The target is an ATP-dependent DNA ligase from the Terrabacteria group, possibly a single domain of it.

Target sequence: MIAKRRDSRYQPGRRCASWVKDKHWNTQEVVIGGWRAGEGGRSSGVGSLLMGIPGPGGLQFAGRVGTGLSERELANLKEMLAPLHTDESPFDVPLPARDAKGITYVKPALVAEVRYSEWTPEGRLRQSSWRGLRPDKKPSEVVRE

Starting minibinder: DERLIWIAALAQIGSYIREEAPDDPEARRRFGYERERFAKEFGLDEADFRRELERVMEKRRSQ

Predicted starting complex, target first:
């Protein structure tokens, strides 16, 4: 069953339910560093939340998460994050210009958990989905797992 | 059950503001405003909300 090689890319010809049962998901704790406005039509105005992993110089940007949250949850998060608003980015380096448009940065106080498929070479969480807040965790306790 | 998760998150924000922005009266005022909003939204009276918040904050200090 398990492939001998670690870098098996995919199994050609298996696009049905059998490949679904081999799917593996990981979880990762992240610190919320901001939110990005969404395309119109959303009642909350939030399209996604910016994730980071704490490092020596601030948060290391780990991507955005926009699935796994209802419009009500997004609205609640937007309001809850309002006291943390900051013009000074919590991320350790400037985000790429295309990623910086429409962002409201927040101080890095909240921890959440997301599900994801893999880390990209650029250090982003691929196919991430929100799982919930982790108020039992301090931001300083968050590490890349 | 879910209310407690949101209350605990609000307590985490309050602790952060106290520790990282102790002399920022605007941040404290906005936090107080949002605390009141969430207490009303989740159907807690002021005494219940204050008690639950203090309980969560005490637990964090003992960790």
């Amino acid at each position: 069953m398990i492939a001998k090689r670690r870098d098996s890319r995919y199994q050609p010809g298996r696009r049905c339910a059998s490949w679904v049962k081999d799917k593996h998901w990981n979880t990762q704790e992240v610190v919320i560093g901001g939110w990005r406005a969404g395309e119109g039509g959303r009642s909350s105005g939030v399209g996604s939340l910016l994730m980071g992993i704490p490092g020596p110089g601030g948060l290391q940007f780990a991507g955005r998460v926009g699935t796994g949250l209802s419009e009500r949850e997004l609205a609640n998060l937007k309001e809850m994050l309002a006291p943390l608003h900051t013009d000074e980015s919590p991320f350790d380096v400037p985000l790429p210009a295309r990623d910086a448009k429409g962002i409201t940065y927040v101080k890095p106080a909240l921890v959440a958990e997301v599900r994801y498929s893999e880390w990209t070479p650029e250090g982003r969480l691929r196919q991430s989905s929100w799982r919930g807040l982790r108020p039992d965790k301090k931001p300083s306790e968050v590490v890349r797992e | 059950d879910e209310r407690l998760i949101w209350i605990a998150a609000l307590a985490q924000i309050g602790s952060y503001i106290r520790e990282e922005a102790p002399d920022d009266p605007e941040a404290r005022r906005r936090f107080g405003y949002e605390r009141e909003r969430f207490a009303k939204e989740f159907g807690l009276d002021e005494a219940d909300f204050r008690r639950e918040l203090e309980r969560v904050m005490e637990k964090r200090r003992s960790q």

All structures and changes in binding described here are computed, and none has been checked by experiment.

The first variant, E41L in binder helix 2, is predicted to stabilize the complex greatly. Glutamate and leucine both only graze target N76, and the new contact lies elsewhere, between binder A21 and target K107. Removing a negative charge may help near a target helix carrying E73 and E79, but the contacts do not explain so large a gain. This variant becomes the reference, the best design so far, on which further mutations are made.

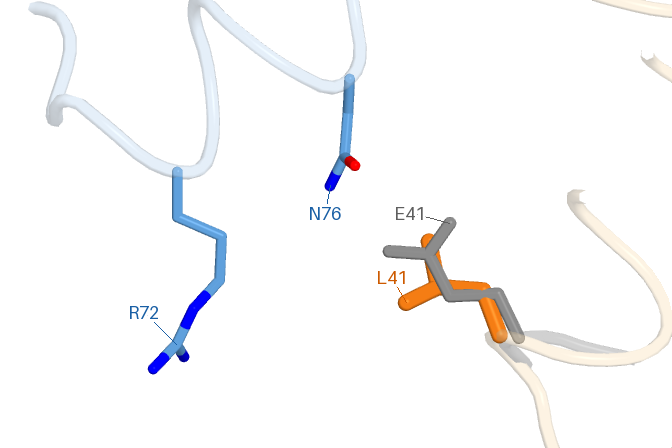
E41L beside target R72 and N76, with the old side chain in gray, the new one in orange and target residues in blue. Dashes in these pictures mark polar contacts in a single prediction; the text counts only contacts that most of the models share.

I5F, in helix 1, is strongly disfavored by the calculation. Isoleucine rests against target L133 and P135, whereas phenylalanine keeps L133 but trades P135 for L77. Binder Q12 gains a hydrogen bond to the backbone of target V111, while binder W6, A21 and R37 lose target L133, K107 and E79, respectively. The rigid ring may be too bulky to sit here without shifting the binder. I5 stays.

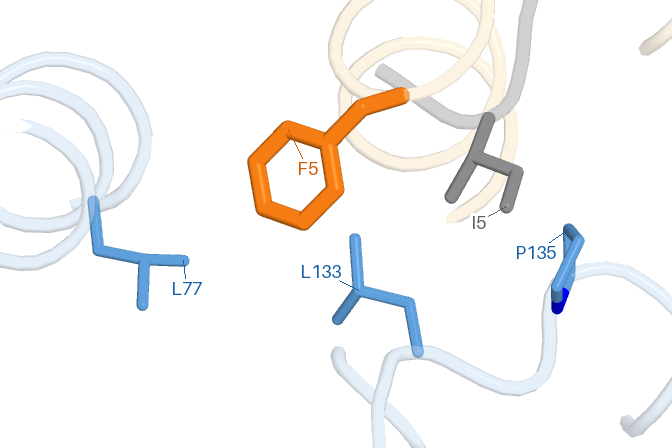
I5F with target L77, L133 and P135.

With R60Y in helix 3, binding is predicted to be severely impaired. Tyrosine retains the arginine's hydrogen bond to the backbone of target P135 and also lies against that proline, so the local contacts do not account for the result. Elsewhere, binder L10 loses target M80 and binder A21 loses target K107. The positive charge may matter next to target D136, although no salt bridge is seen. The reference keeps R60.

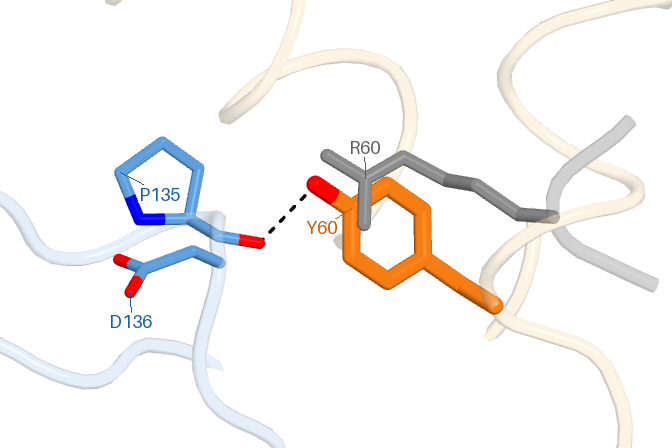
R60Y near target P135 and D136.

A9L/E26R is predicted to destabilize the complex markedly and is dropped. In helix 1, A9 touches target M80, and leucine extends to L133 and P135 as well, but binder W6 loses target L77. In helix 2, E26 has no lasting contact, and arginine only brushes target D87. A larger side chain at position 9 might hold the helix off the surface, though the two mutations cannot be separated here.

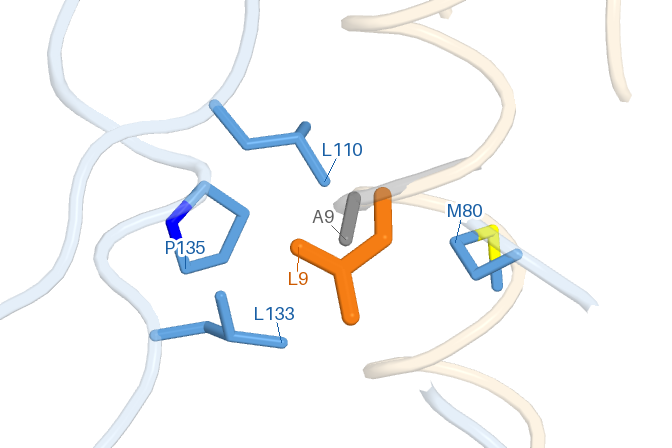
A9L among target M80, L110, L133 and P135.

The calculation favors A8T/I13V, both in helix 1. Threonine keeps the alanine's contact with target P135. Valine keeps the isoleucine's hydrophobic partners, target M80, L84 and L110, and adds P83. Binder A9 now reaches target P135, and binder I17 reaches target P83. The shorter side chain at position 13 may let the helix settle closer, but either mutation could be responsible. Both join E41L in the new reference.

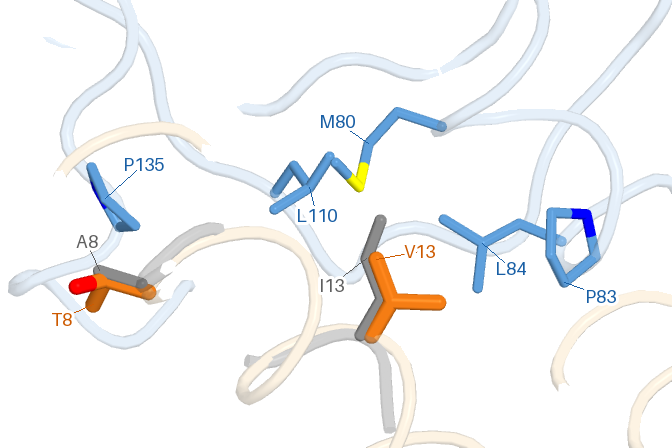
I13V and A8T with target M80, P83, L84, L110 and P135.

W6M/Q12M, also in helix 1, is predicted to impair binding substantially. W6 covers target N76, L77, M80 and L133, of which methionine keeps only N76 and L77. Q12 touches target L110 and hydrogen-bonds to the backbone of A109. M12 gives up that bond and spreads across target L110, V111, L133, R134 and P135.

New contacts form, including a hydrogen bond from binder E2 to target N76, but binder I5 and A9 lose target P135 and binder V13 loses target P83. This suggests that the helix is displaced, and neither mutation is kept.

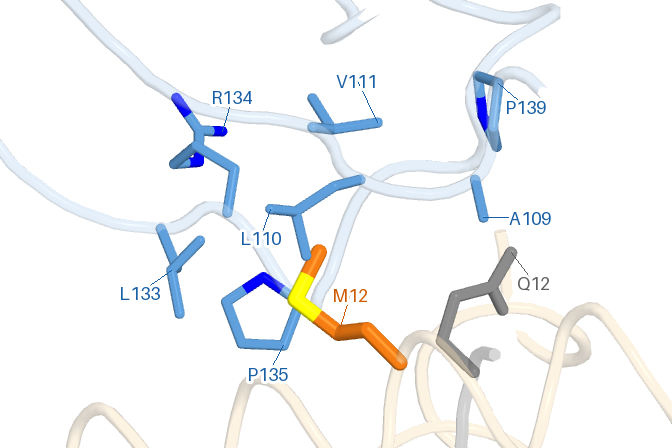
Q12M with target A109, L110, V111, L133, R134, P135 and P139.

For E34K/R60Y, the prediction is a much less stable complex. In the reference, E34 of helix 2 lies against target E79 and P83, close to the like charge of E79, and R60 hydrogen-bonds to the backbone of target P135. Lysine looks a natural partner for E79, but the variant cannot be placed reliably on the target, so its contacts are unknown. R60Y was already strongly disfavored alone and could account for the loss. The reference stands.

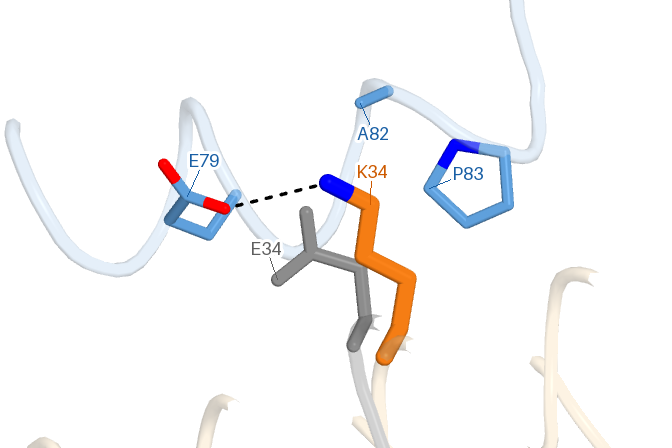
E34K near target E79, A82 and P83.

Q12M/E34K is heavily disfavored. K34 forms a salt bridge with target E79 while still touching E79 and P83, replacing a repulsion with an attraction. M12, however, loses the glutamine's hold on target A109 and L110 and touches K138 instead. Binder A9, V13 and R37 also lose target P135, P83 and E79, respectively. Whatever the salt bridge contributes, it does not rescue this pair, which is set aside.

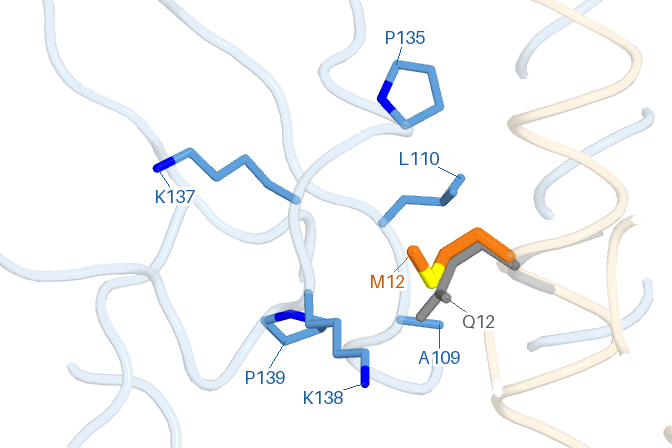
Q12M with target A109, L110, P135, K137, K138 and P139.

A large loss of binding is predicted for A9L/K59A. Position 59, in helix 3, has no persistent target contact as lysine or alanine. L9 adds target L133 to the alanine's M80 and P135, and binder Q12 gains a hydrogen bond to the backbone of target K137. Yet binder I5 loses target P135, binder I17 loses target P83, and binder F38 loses target E79. Crowding by the leucine seems the likelier cause, and the reference is unchanged.

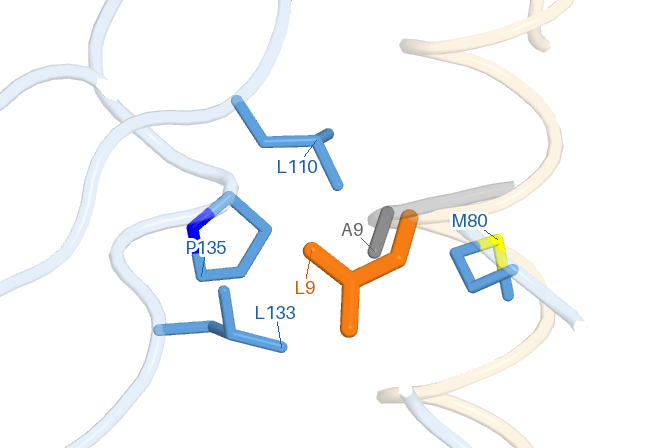
A9L with target M80, L110, L133 and P135.

A9L/E34K is predicted to destabilize the complex sharply. L9 again reaches target L133, and K34 again forms a salt bridge with target E79. Binder Q12 gains a hydrogen bond to the backbone of target K137, and binder R30 gains one to target H85, but binder I5, R37 and F38 lose target P135, E79 and N76, respectively. A9L has now been disfavored alongside three different mutations, which points to limited room at position 9 without isolating the effect. Neither mutation is carried forward.

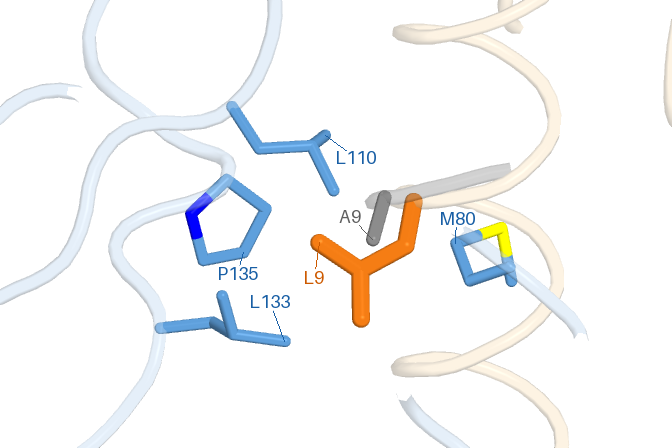
A9L next to target M80, L110, L133 and P135.

I5M leaves predicted binding essentially unchanged. Methionine keeps the isoleucine's contact with target P135 and adds L133. Unlike phenylalanine, it is flexible and stays on the proline, which may be why it is tolerated. The extra contact brings no evident benefit, so I5 remains.

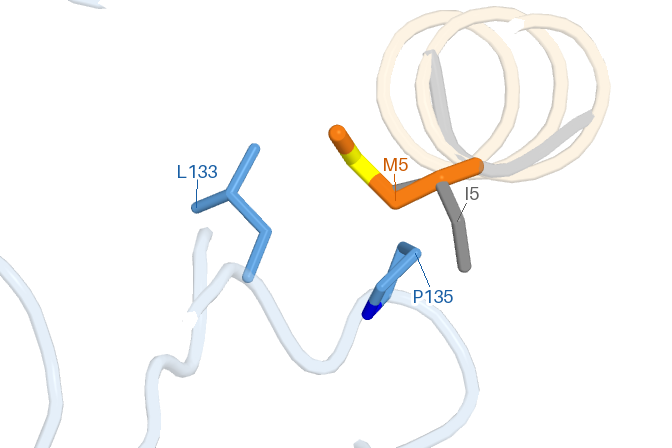
I5M beside target L133 and P135.

The calculation is indifferent to R30H/F38S in helix 2. R30 touches target P83 and hydrogen-bonds to the backbone of A82, while histidine touches both without that bond. F38 lies across target N76, E79 and M80, and serine makes no steady contact.

The neighbors rearrange: binder R37 hydrogen-bonds to target N76, including its backbone, and binder E34 moves from target P83 to M80. These gains may offset the missing ring, as well as the contacts that binder W6 and V13 lose with target L77 and M80, respectively. The reference is retained.

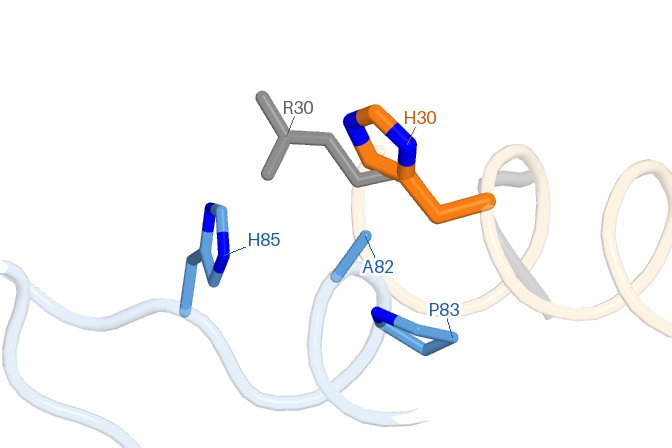
R30H with target A82, P83 and H85.

V13F/E34R is predicted to impair binding severely and is not adopted. V13 sits among target M80, P83, L84 and L110, and E34 lies beside target E79 and P83. No dependable bound structure emerges for the variant. Phenylalanine could overfill a site that accommodates valine or isoleucine, but the arginine may also contribute.

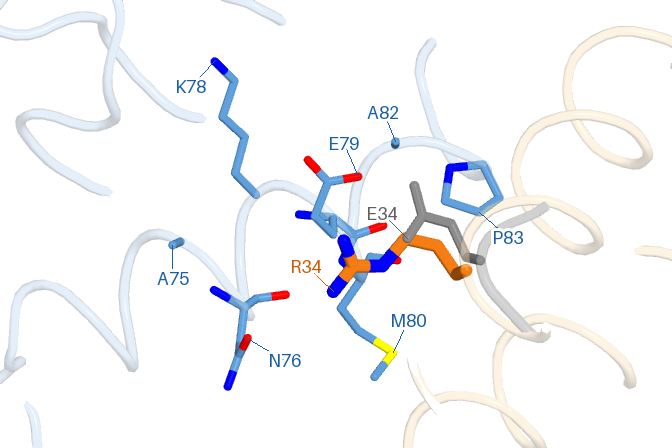
E34R, with the variant overlaid on the reference pose, near target A75, N76, K78, E79, M80, A82 and P83.

W6M on its own is predicted to be roughly neutral. Methionine holds target N76 and M80 but gives up the tryptophan's contacts with L77 and L133, so a smaller hydrophobic side chain appears sufficient. This suggests that the large penalty of W6M/Q12M came from Q12M or from the combination. With nothing gained, the reference keeps W6.

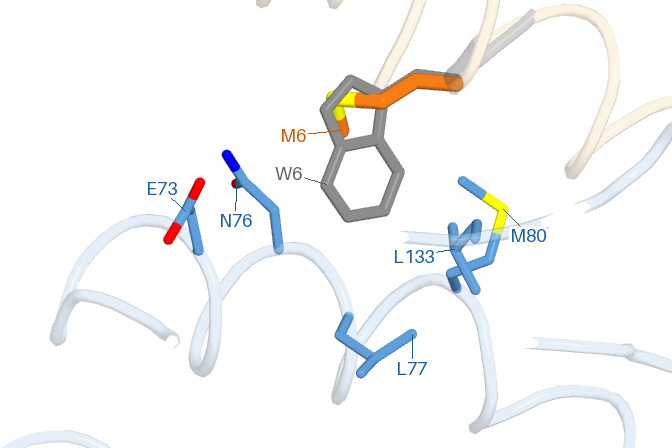
W6M with target E73, N76, L77, M80 and L133.

F31Q/F38W, both in helix 2, is strongly disfavored by the calculation. In the reference, F31 rests on target P83, and F38 on target N76, E79 and M80. The variant's placement is too uncertain to assign contacts. Glutamine removes a hydrophobic partner for the proline, and tryptophan may be too large for a position that tolerated serine, so either could be at fault. Both phenylalanines stay.

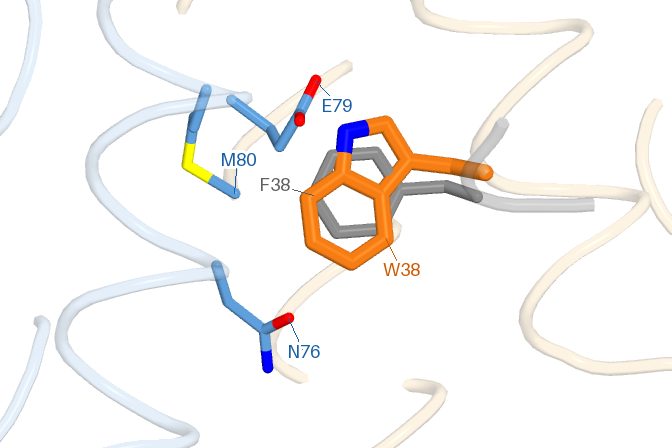
F38W beside target N76, E79 and M80.

The complex is predicted to be far less stable with A9S/V13D. A9 normally faces target M80 and P135, and V13 faces target M80, P83, L84 and L110. The variant has no trustworthy binding arrangement. Both mutations put polar groups against a hydrophobic surface, and burying the aspartate's charge would probably be especially costly. The pair is discarded.

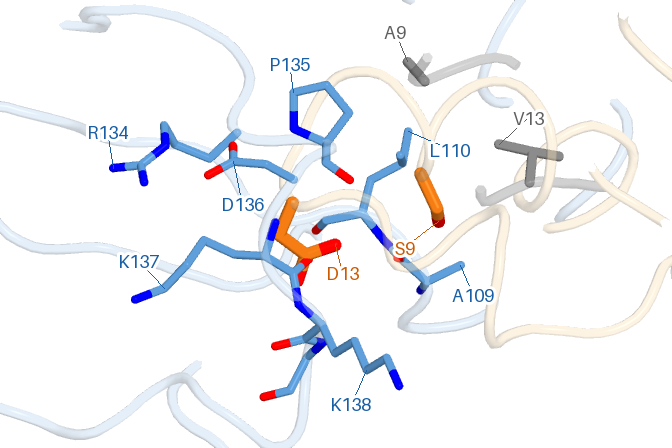
V13D and A9S, with the variant overlaid on the reference pose, shown with target A109, L110 and R134 through P139.

Q12M/A27H is predicted to weaken binding greatly, leaving the reference in place. Q12 bonds to the backbone of target A109 and touches L110, while A27, in helix 2, only skims target P83. The variant's position on the target is unresolved. Methionine cannot replace the glutamine's hydrogen bond, and every variant containing Q12M has been strongly disfavored, although each carried a second mutation.

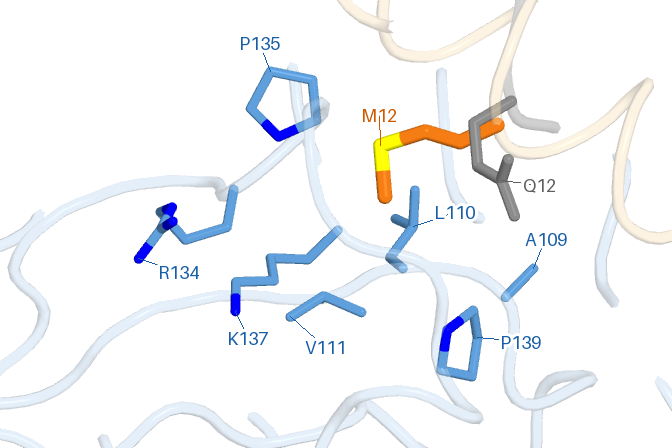
Q12M with target A109, L110, V111, R134, P135, K137 and P139.

I5L/R37S makes little difference to predicted stability. Leucine touches target P135 just as isoleucine does. In helix 2, R37 lies against target E79, which serine scarcely reaches. Another aliphatic residue therefore seems acceptable at position 5, and the arginine appears dispensable in this combination. The reference stays as it is.

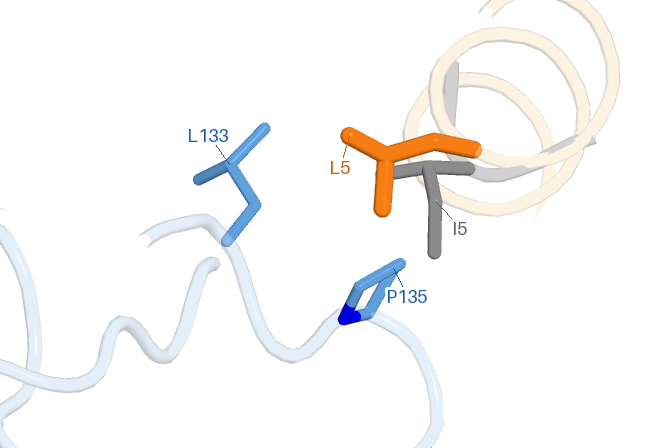
I5L near target L133 and P135.

The best design overall is A8T/I13V/E41L. It has a confidently modelled interface and is predicted to bind far better than the starting minibinder.

Final sequence: DERLIWITALAQVGSYIREEAPDDPEARRRFGYERERFAKLFGLDEADFRRELERVMEKRRSQ

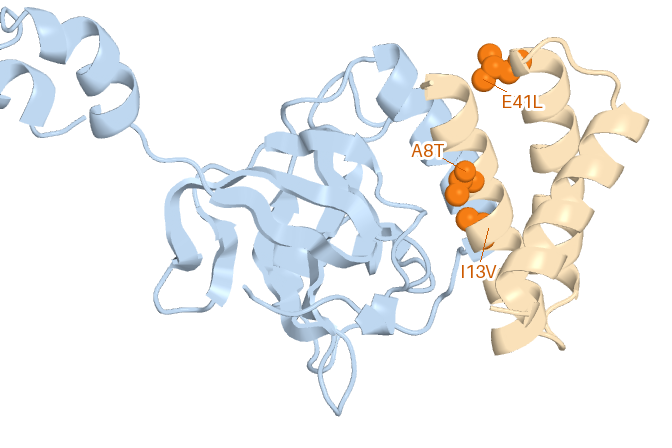
The final complex, with the target in pale blue, the binder in pale orange and side chains that differ from the start as orange spheres.

The predictions favor a binder whose helix 1 fits closely against the hydrophobic surface formed by target L77, M80, P83, L84, L110, L133 and P135. On the binder, they favor alanine at position 9 and valine at 13, the latter introduced with threonine at 8. Position 5 takes a non-aromatic hydrophobic residue that stays on target P135, and position 6 accepts tryptophan or methionine. Around this core, binder Q12 and R60 hydrogen-bond to the backbones of target A109 and P135, and both appear worth keeping. Binder Y16 and D24 engage target K107, the latter through a salt bridge, though neither was varied.

In helix 2, leucine is strongly preferred to glutamate at position 41, despite making little direct contact. Binder F31 covers target P83, while positions 30, 37 and 38 tolerate smaller residues in the combinations tried.

The clearest mutations to avoid are I5F and R60Y, each strongly disfavored alone. Paired mutations also argue against bulky or polar residues at 9 and 13, methionine at 12, and F31Q with F38W. A positive charge at 34 never appears in a favored variant, even when it pairs with target E79, though it was never tried alone. Overall, the calculations favor preserving the close fit of helix 1 over adding contacts with larger side chains.